# Nanobody designs against an Anaerolinea thermolimosa transcriptional repressor

The target is a transcriptional repressor from Anaerolinea thermolimosa.

Target sequence: MRLEQLTERLKKLGYRLTPQRLVVLQVLEDTPHHLNAAEVYQLVSQRLPGVNEATIYRTLDFLVGHGLALAAHIGSGRIVYESTAHEHHHLICRRCGQTTEIDHSELAPLFEHFEQTTGYHIDSSHVTFFGLCPHCLADRQGSSFIS

Starting nanobody, numbered sequentially along the chain: QVQLQESGGGLVMTGGSLRLSCAVSGRTSSVNSVAWFRQAPGKEREFVSGMLLPIDFTYSADSVKDRFTISRDKTKNTVYLQMNSLKPEDTAVYYCAANTNTGDYDWLDEKEYNYWGQGTQVTVSS

Co-folded model of the target and the binder:
């Protein structure tokens, strides 16, 4: 059903319905966590053997640019992708890269508050917070160079 | 080396039903999509319904999407088109086509299909 709606959007906008666009969308929708581009390529290539890796990168850029998939920059030039069907927000440890998901319901009241106070319509379904995970925070606090 | 053979066409009254079959043989593991196209007299061939095999995703043209259903039997390498509530404007030669292309292609575009059946006539009378 989700793919049918996205397919209708692509068709109505005059864009080509290509197998890699549909298979990438399905891979993202079937995966409950975010994926980097290489992981997307590996999963897509299992379904479309012989697909060119560069084609997958261009497909991801196309889908993100049209709001059919989400991308997040998670530091150090790394980009991850996920389905628009899952409004996931992230806490990312800037030291070890550990990622914790924040449910949209926890942030929805904040988005509503900002819309009411600023008059903006907030389109974001993906917010990333950077900080230190409990392990890295404890490691920093407990670090001692005193012999 | 993919071969396609359609069957199930014929004469049917308005409101009736037919089921078309497309038997796929040869290098069937290389087939990425199977689609039905139709050509009415004096008109260009048009996409009817198709299936993207790797994910079992189906798509049908707006004119038929509430009446036609595409499905497949993997064990028989056969794709079916169930046509219900048939109308005189559905009268056409129906072709089954397969695409083995691994590149960037529009699977609704007949120019992307490199294997074709001979076609089967469907005639809907009032």
């Amino acid at each position: 059903m989700r793919l049918e709606q996205l397919t209708e959007r692509l068709k109505k906008l005059g864009y080509r319905l290509t197998p890699q666009r549909l298979v990438v969308l399905q891979v993202l929708e079937d995966t409950p966590h975010h994926l980097n581009a290489a992981e997307v390529y590996q999963l897509v290539s299992q379904r479309l053997p012989g697909v060119n890796e560069a084609t997958i990168y261009r497909t991801l850029d196309f889908l993100v640019g049209h709001g059919l998939a989400l991308a997040a920059h998670i530091g150090s030039g790394r980009i991850v992708y996920e389905s628009t069907a899952h409004e996931h927000h992230h806490l990312i440890c800037r030291r070890c890269g550990q990622t914790t998901e924040i449910d949209h319901s926890e942030l929805a009241p904040l988005f509503e508050h900002f819309e009411q106070t600023t008059g903006y319509h907030i389109d974001s379904s993906h917010v990333t917070f950077f900080g230190l995970c409990p392990h890295c925070l404890a490691d920093r606090q407990g670090s001692s160079f005193i012999s | 080396q993919v071969q396609l053979q359609e069957s199930g066409g014929g004469l049917v009254m308005t409101g009736g039903s037919l089921r078309l079959s497309c038997a796929v043989s040869g290098r069937t593991s290389s087939v990425n999509s199977v689609a039905w196209f139709r050509q009415a007299p004096g008109k260009e061939r048009e996409f009817v319904s198709g299936m993207l095999l790797p994910i079992d995703f189906t798509y049908s043209a707006d004119s038929v999407k509430d009446r036609f259903t595409i499905s497949r039997d993997k064990t028989k390498n056969t794709v079916y088109l169930q046509m219900n509530s048939l109308k005189p404007e559905d009268t056409a030669v129906y072709y089954c086509a397969a695409n083995t292309n691994t590149g960037d292609y529009d699977w609704l575009d007949e120019k992307e299909y490199n294997y074709w059946g001979q076609g089967t006539q469907v005639t809907v009378s009032s």

All structures and binding outcomes described here are computed, not measured.

## I55Q and Y105M

The first design pairs I55Q with Y105M and is predicted to diminish binding sharply. In the starting nanobody, I55 in CDR2 rests against the target's helical L22, V23 and Q26, while Y105 in CDR3 covers target P19. The variant has no reliable pose. A polar amide plausibly suits the greasy L22/V23 surface poorly, but either substitution could be responsible.

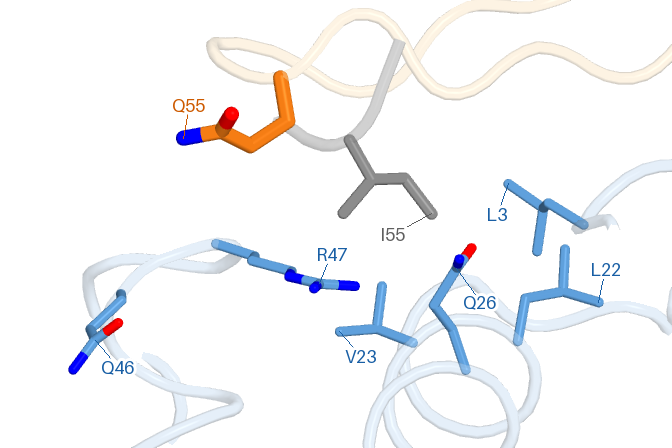
I55Q near target L22, V23 and Q26, with the old side chain gray, the new one orange and target residues blue. These views use one predicted model apiece and draw its polar contacts as dashes; only those that persist from model to model count as bonds in the text.

## N32I, L52K, P54A and Y59A

Together, N32I, L52K, P54A and Y59A come out far behind in the prediction. N32 in CDR1 has no stable contact to lose, but in CDR2, L52 sits on target P19 and L22, and P54 on R47 and L48. Y59 lies along target T7, E8, K11 and L17, hydrogen bonding to E8 and K11. With no dependable pose, I can only suspect the charge introduced at 52 and the ring removed at 59.

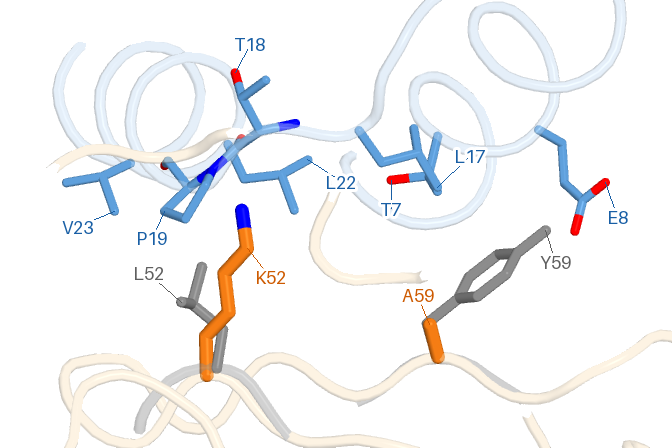
Y59A and L52K overlaid on the parent's pose, near target T7, E8, L17, P19 and L22.

## I55T and T102L

With I55T and T102L, the predicted effect is strongly negative. The CDR3 residue T102 only grazes target P49, whereas I55 has a substantial hydrophobic seat. Threonine keeps isoleucine's branching but is shorter and more polar, so it may cover target L22 and V23 less well. The model cannot place this variant with confidence.

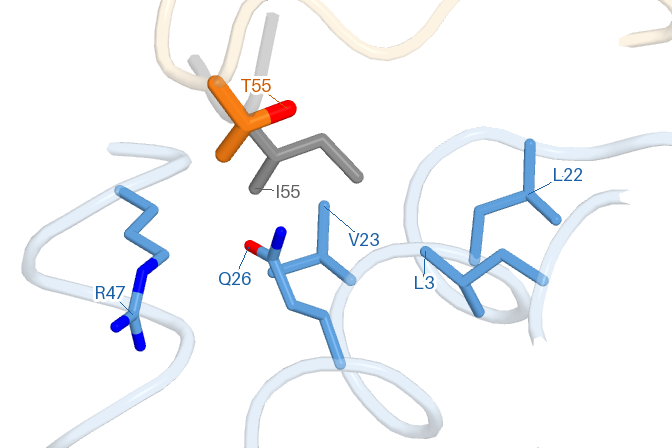
I55T overlaid on the parent's pose, near target L22, V23 and Q26.

## T102D and Y105M

Combining T102D with Y105M gives a poorer predicted binder. D102 loses the faint contact with target P49, and M105 merely brushes target L17, T18 and P19, where tyrosine sat firmly on the proline. Y105M also appeared in the first design, so the milder loss here suggests that I55Q added to the damage there.

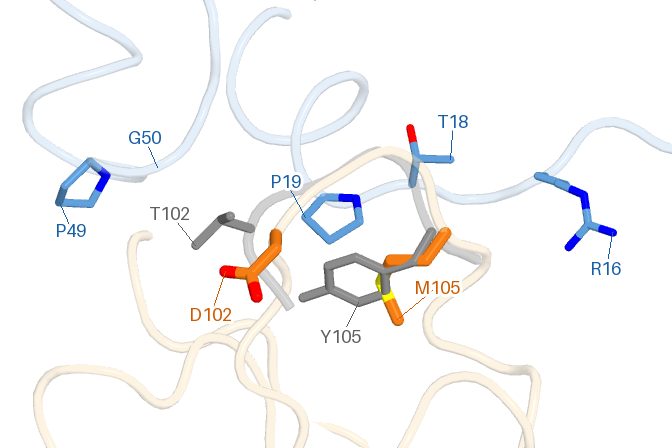
Y105M and T102D with target R16, T18, P19 and P49.

## I55H and F57Q

The I55H and F57Q pair is predicted to be highly deleterious. In the parent sequence, F57 in CDR2 contacts target L3, E4 and L22, sharing L22 with I55. Making both binder residues more polar probably undermines one continuous hydrophobic patch, though no trustworthy pose emerges to confirm it.

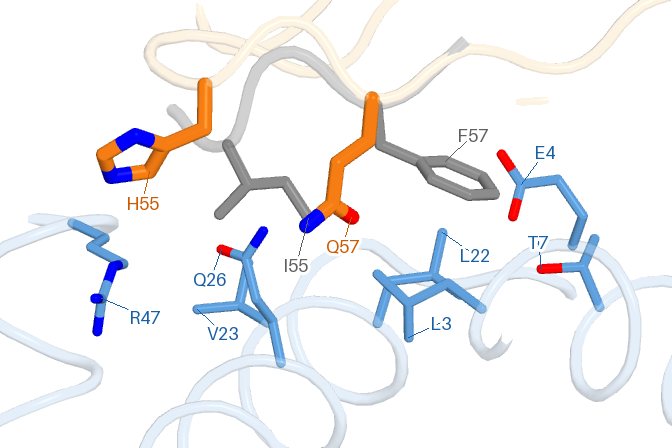
I55H and F57Q overlaid on the parent's pose, near target L3, L22, V23 and Q26.

## D104T and Y105L

Substituting D104T and Y105L is predicted to diminish binding. D104 in CDR3 forms a salt bridge and a backbone hydrogen bond with target R16, and both packs against and hydrogen bonds to Q20. Threonine cannot supply the charge, and leucine removes the ring over target P19. Either could matter, and the variant's placement is uncertain.

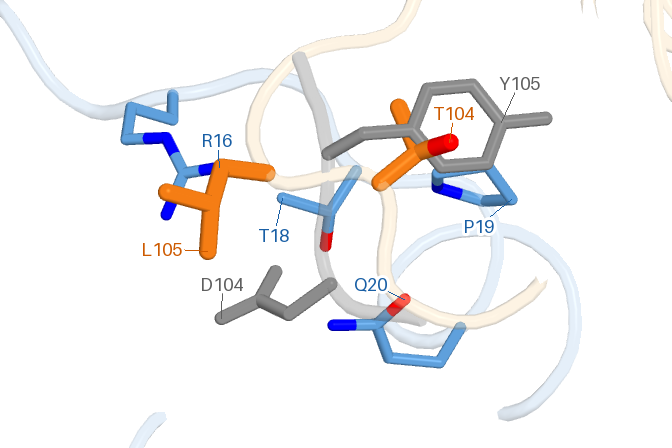
D104T and Y105L overlaid on the parent's pose, near target R16, P19 and Q20.

## Y105S and L108Y

The design carrying Y105S and L108Y is a much poorer predicted binder. Serine offers little surface to target P19, and tyrosine adds bulk where L108 in CDR3 meets target L17. These are tentative explanations, since the complex is not confidently modelled. The starting nanobody remains the parent sequence.

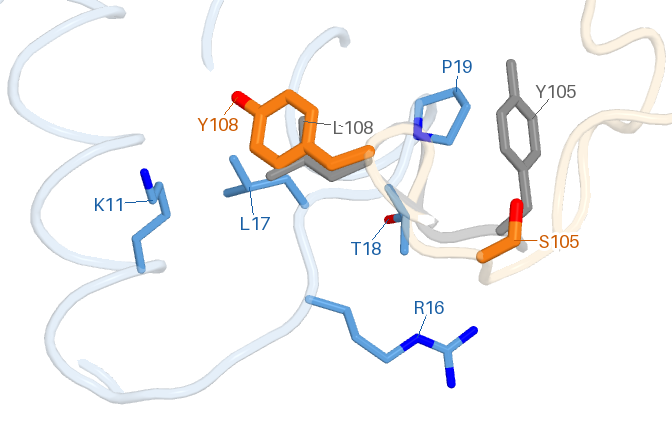
Y105S and L108Y with target K11, L17 and P19.

## W107V and L108I

W107V with L108I comes out ahead in the prediction. W107 in CDR3 leans on target L17 and L22 and makes a main-chain hydrogen bond with L17. Valine preserves that bond and packs against L17 and P19, so the large indole appears dispensable. However, I108 has no persistent contact, and binder Y59 loses its packing on target T7 and K11. The contacts do not readily explain the gain. This design becomes the parent sequence.

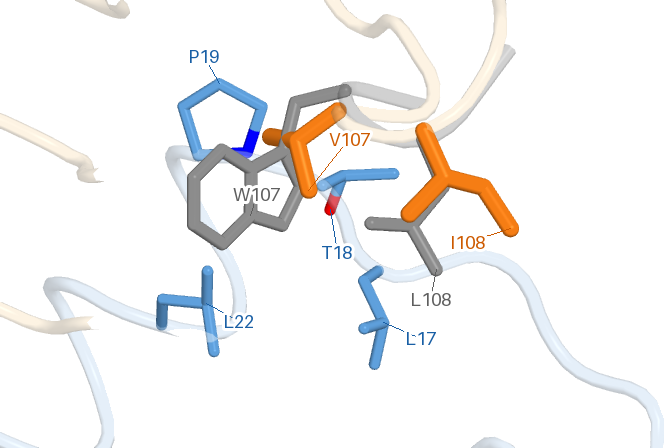
W107V and L108I with target L17, T18, P19 and L22.

## P54A and V107L

Adding P54A and V107L is predicted to boost binding. A54 touches target R47 as proline did. L107 retains the main-chain bond to target L17, though it gives up valine's packing. Elsewhere in the binder, Y59 regains target T7 and K11, D104 picks up T18, and F57 loses E4. A small reseating of the loops may underlie the gain. Both substitutions carry forward, and P54A now looks an unlikely culprit in the second design.

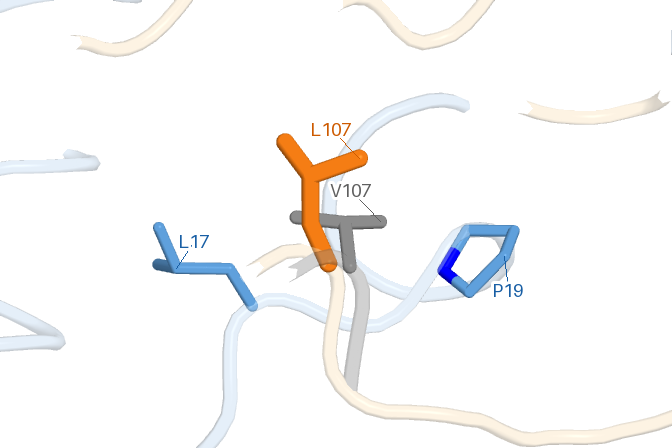
V107L with target L17 and P19.

## G103V and Y105I

The combination of G103V and Y105I is predicted to be neutral. In CDR3, G103 only skims target P19 and Q20, while valine reaches Q20 and V51. I105 still covers P19, so a ring is not essential there. Binder K65 gains a salt bridge to target E8, among other new contacts, but Y59 loses T7 and K11, and D104 loses its packing on T18. These changes may cancel, and the parent sequence stays.

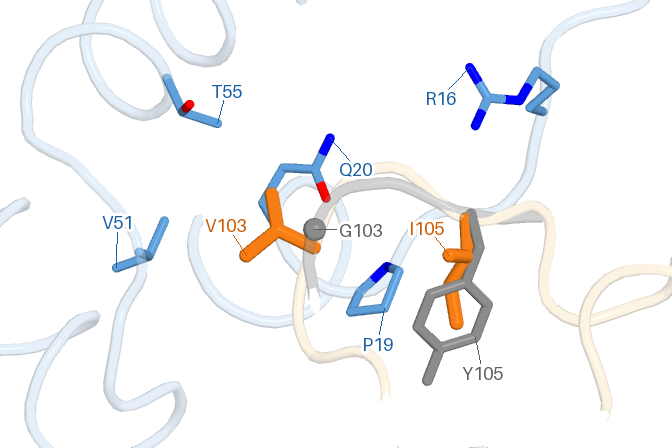
Y105I and G103V with target P19, Q20 and V51.

## F57M and G103D

For F57M with G103D, the predicted effect is strongly negative. Methionine reaches the same target residues as F57 now does, L3, T7 and L22. D103 makes no lasting contact, and binder Y59 slips off target K11. Such modest shifts hardly account for the loss. A flexible chain may fill the patch less well than a ring, or a second acid beside binder D104 may be unfavorable.

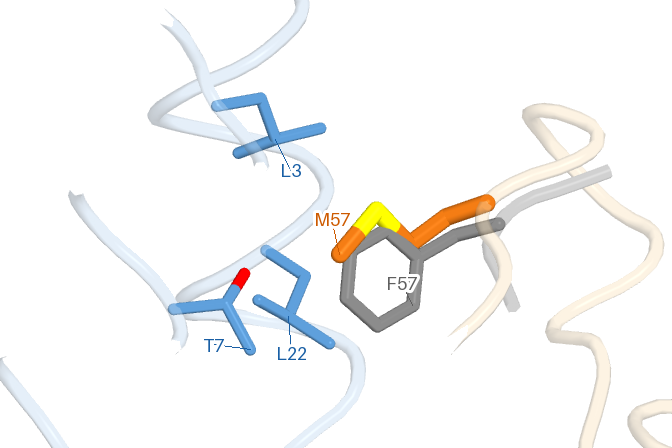
F57M with target L3, T7 and L22.

## I55Y and G103Q

I55Y together with G103Q falls far behind in the prediction. In the parent sequence, I55 spans target L22, V23, Q26 and R47, but tyrosine keeps only the polar Q26 and R47. Q103 makes glancing contacts, and binder D104 loses packing on target T18 and Q20 while gaining a backbone hydrogen bond to Q20. Uncovering L22 and V23 is a likely cost, consistent with the other designs that replace I55.

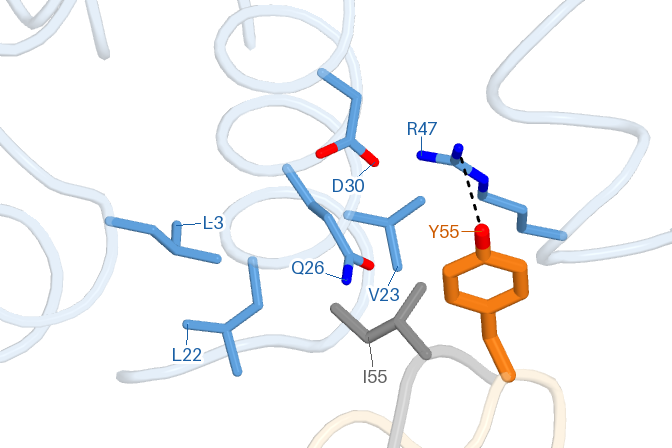
I55Y with target L22, V23, Q26 and R47.

## S33A, L53F, Y105F and I108L

The set S33A, L53F, Y105F and I108L is predicted to be beneficial. Neither position 33 in CDR1 nor 53 in CDR2 steadily contacts the target, before or after. F105 stays on target P19, suggesting that the hydroxyl is unnecessary. Restored L108 touches both target K11 and L17, where I108 had come to touch only K11. Binder D104 loses its R16 salt bridge and gains a hydrogen bond to the target Q20 backbone. No single substitution can take the credit, and all four enter the parent sequence.

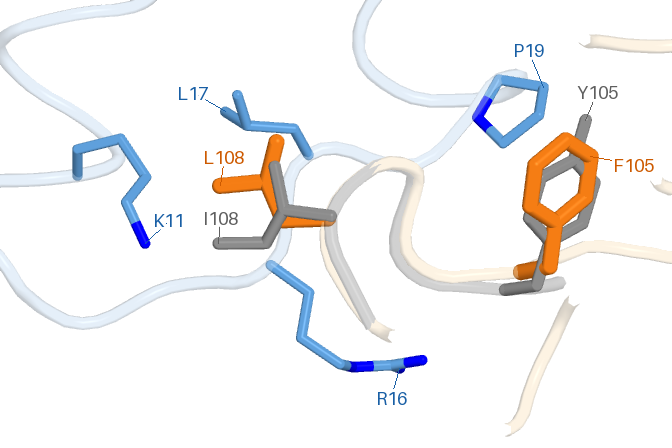
Y105F and I108L with target K11, R16, L17 and P19.

## L52F and D106N

Introducing L52F and D106N is predicted to diminish binding greatly. F52 adds target L17 and T18 to leucine's contacts with P19 and L22. N106 in CDR3 keeps aspartate's packing on target R16 and its hydrogen bond to the L17 backbone, but binder D104 loses its bond to the Q20 backbone. The larger ring may crowd the site, or removing a negative charge beside R16 may be costly.

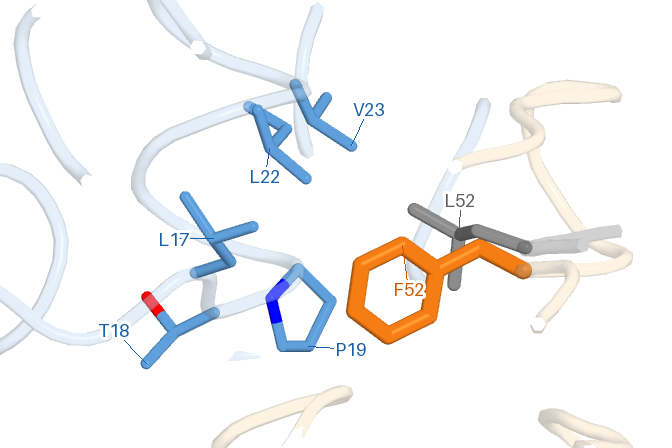
L52F with target L17, T18, P19 and L22.

## L52V and Y59P

L52V with Y59P yields a far poorer predicted binder, for which no convincing pose is found. Valine shortens the reach toward target P19 and L22. Proline removes the ring lying across target T7, K11 and L17, and could also distort the binder's backbone. Neither substitution is kept.

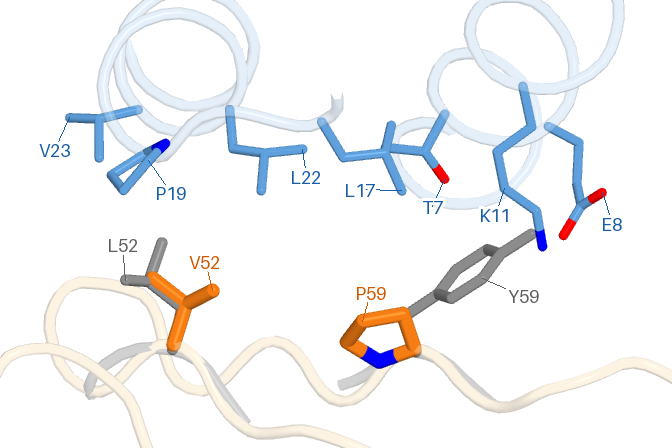
Y59P and L52V overlaid on the parent's pose, near target T7, K11, L17, P19 and L22.

## The best design and what the target favors

The best design carries S33A, L53F, P54A, Y105F and W107L relative to the start. It is a far better predicted binder, with a confidently modelled interface.

Final sequence: QVQLQESGGGLVMTGGSLRLSCAVSGRTSSVNAVAWFRQAPGKEREFVSGMLFAIDFTYSADSVKDRFTISRDKTKNTVYLQMNSLKPEDTAVYYCAANTNTGDFDLLDEKEYNYWGQGTQVTVSS

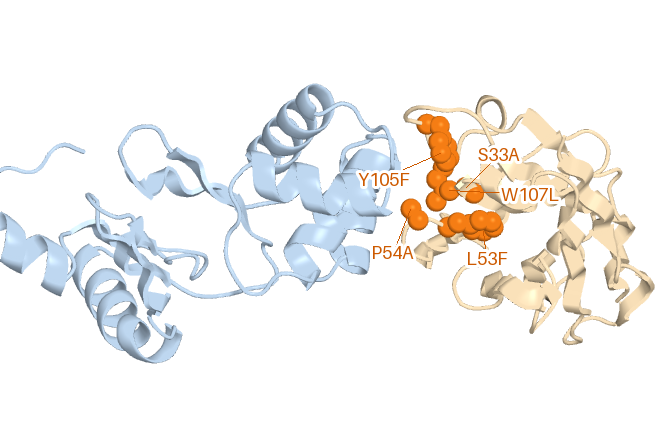
The final complex, with the target pale blue, the binder pale orange and side chains that differ from the start as orange spheres.

The predictions favor hydrophobic coverage of the target's helical surface by CDR2: L52 on P19 and L22, I55 on L22 and V23, F57 on L3, T7 and L22, and Y59 across T7, K11 and L17. Every design replacing one of these binder residues falls far behind, although always alongside another substitution.

In CDR3, they favor polar contacts with the target's R16–Q20 stretch. D104 hydrogen bonds to T18 and the Q20 backbone, D106 lies against R16 and bonds to the L17 backbone, and residue 107 pairs its main chain with L17. Leucine suits 107 and 108. Position 105 wants a hydrophobic side chain over target P19, with phenylalanine in the best design and isoleucine apparently tolerated.

The predictions argue against polar or charged replacements in the CDR2 patch, larger rings at 52 or 55, stripping the ring from 57 or 59, and probably removing either CDR3 aspartate at 104 or 106. Extra contacts alone do not ensure better predicted binding.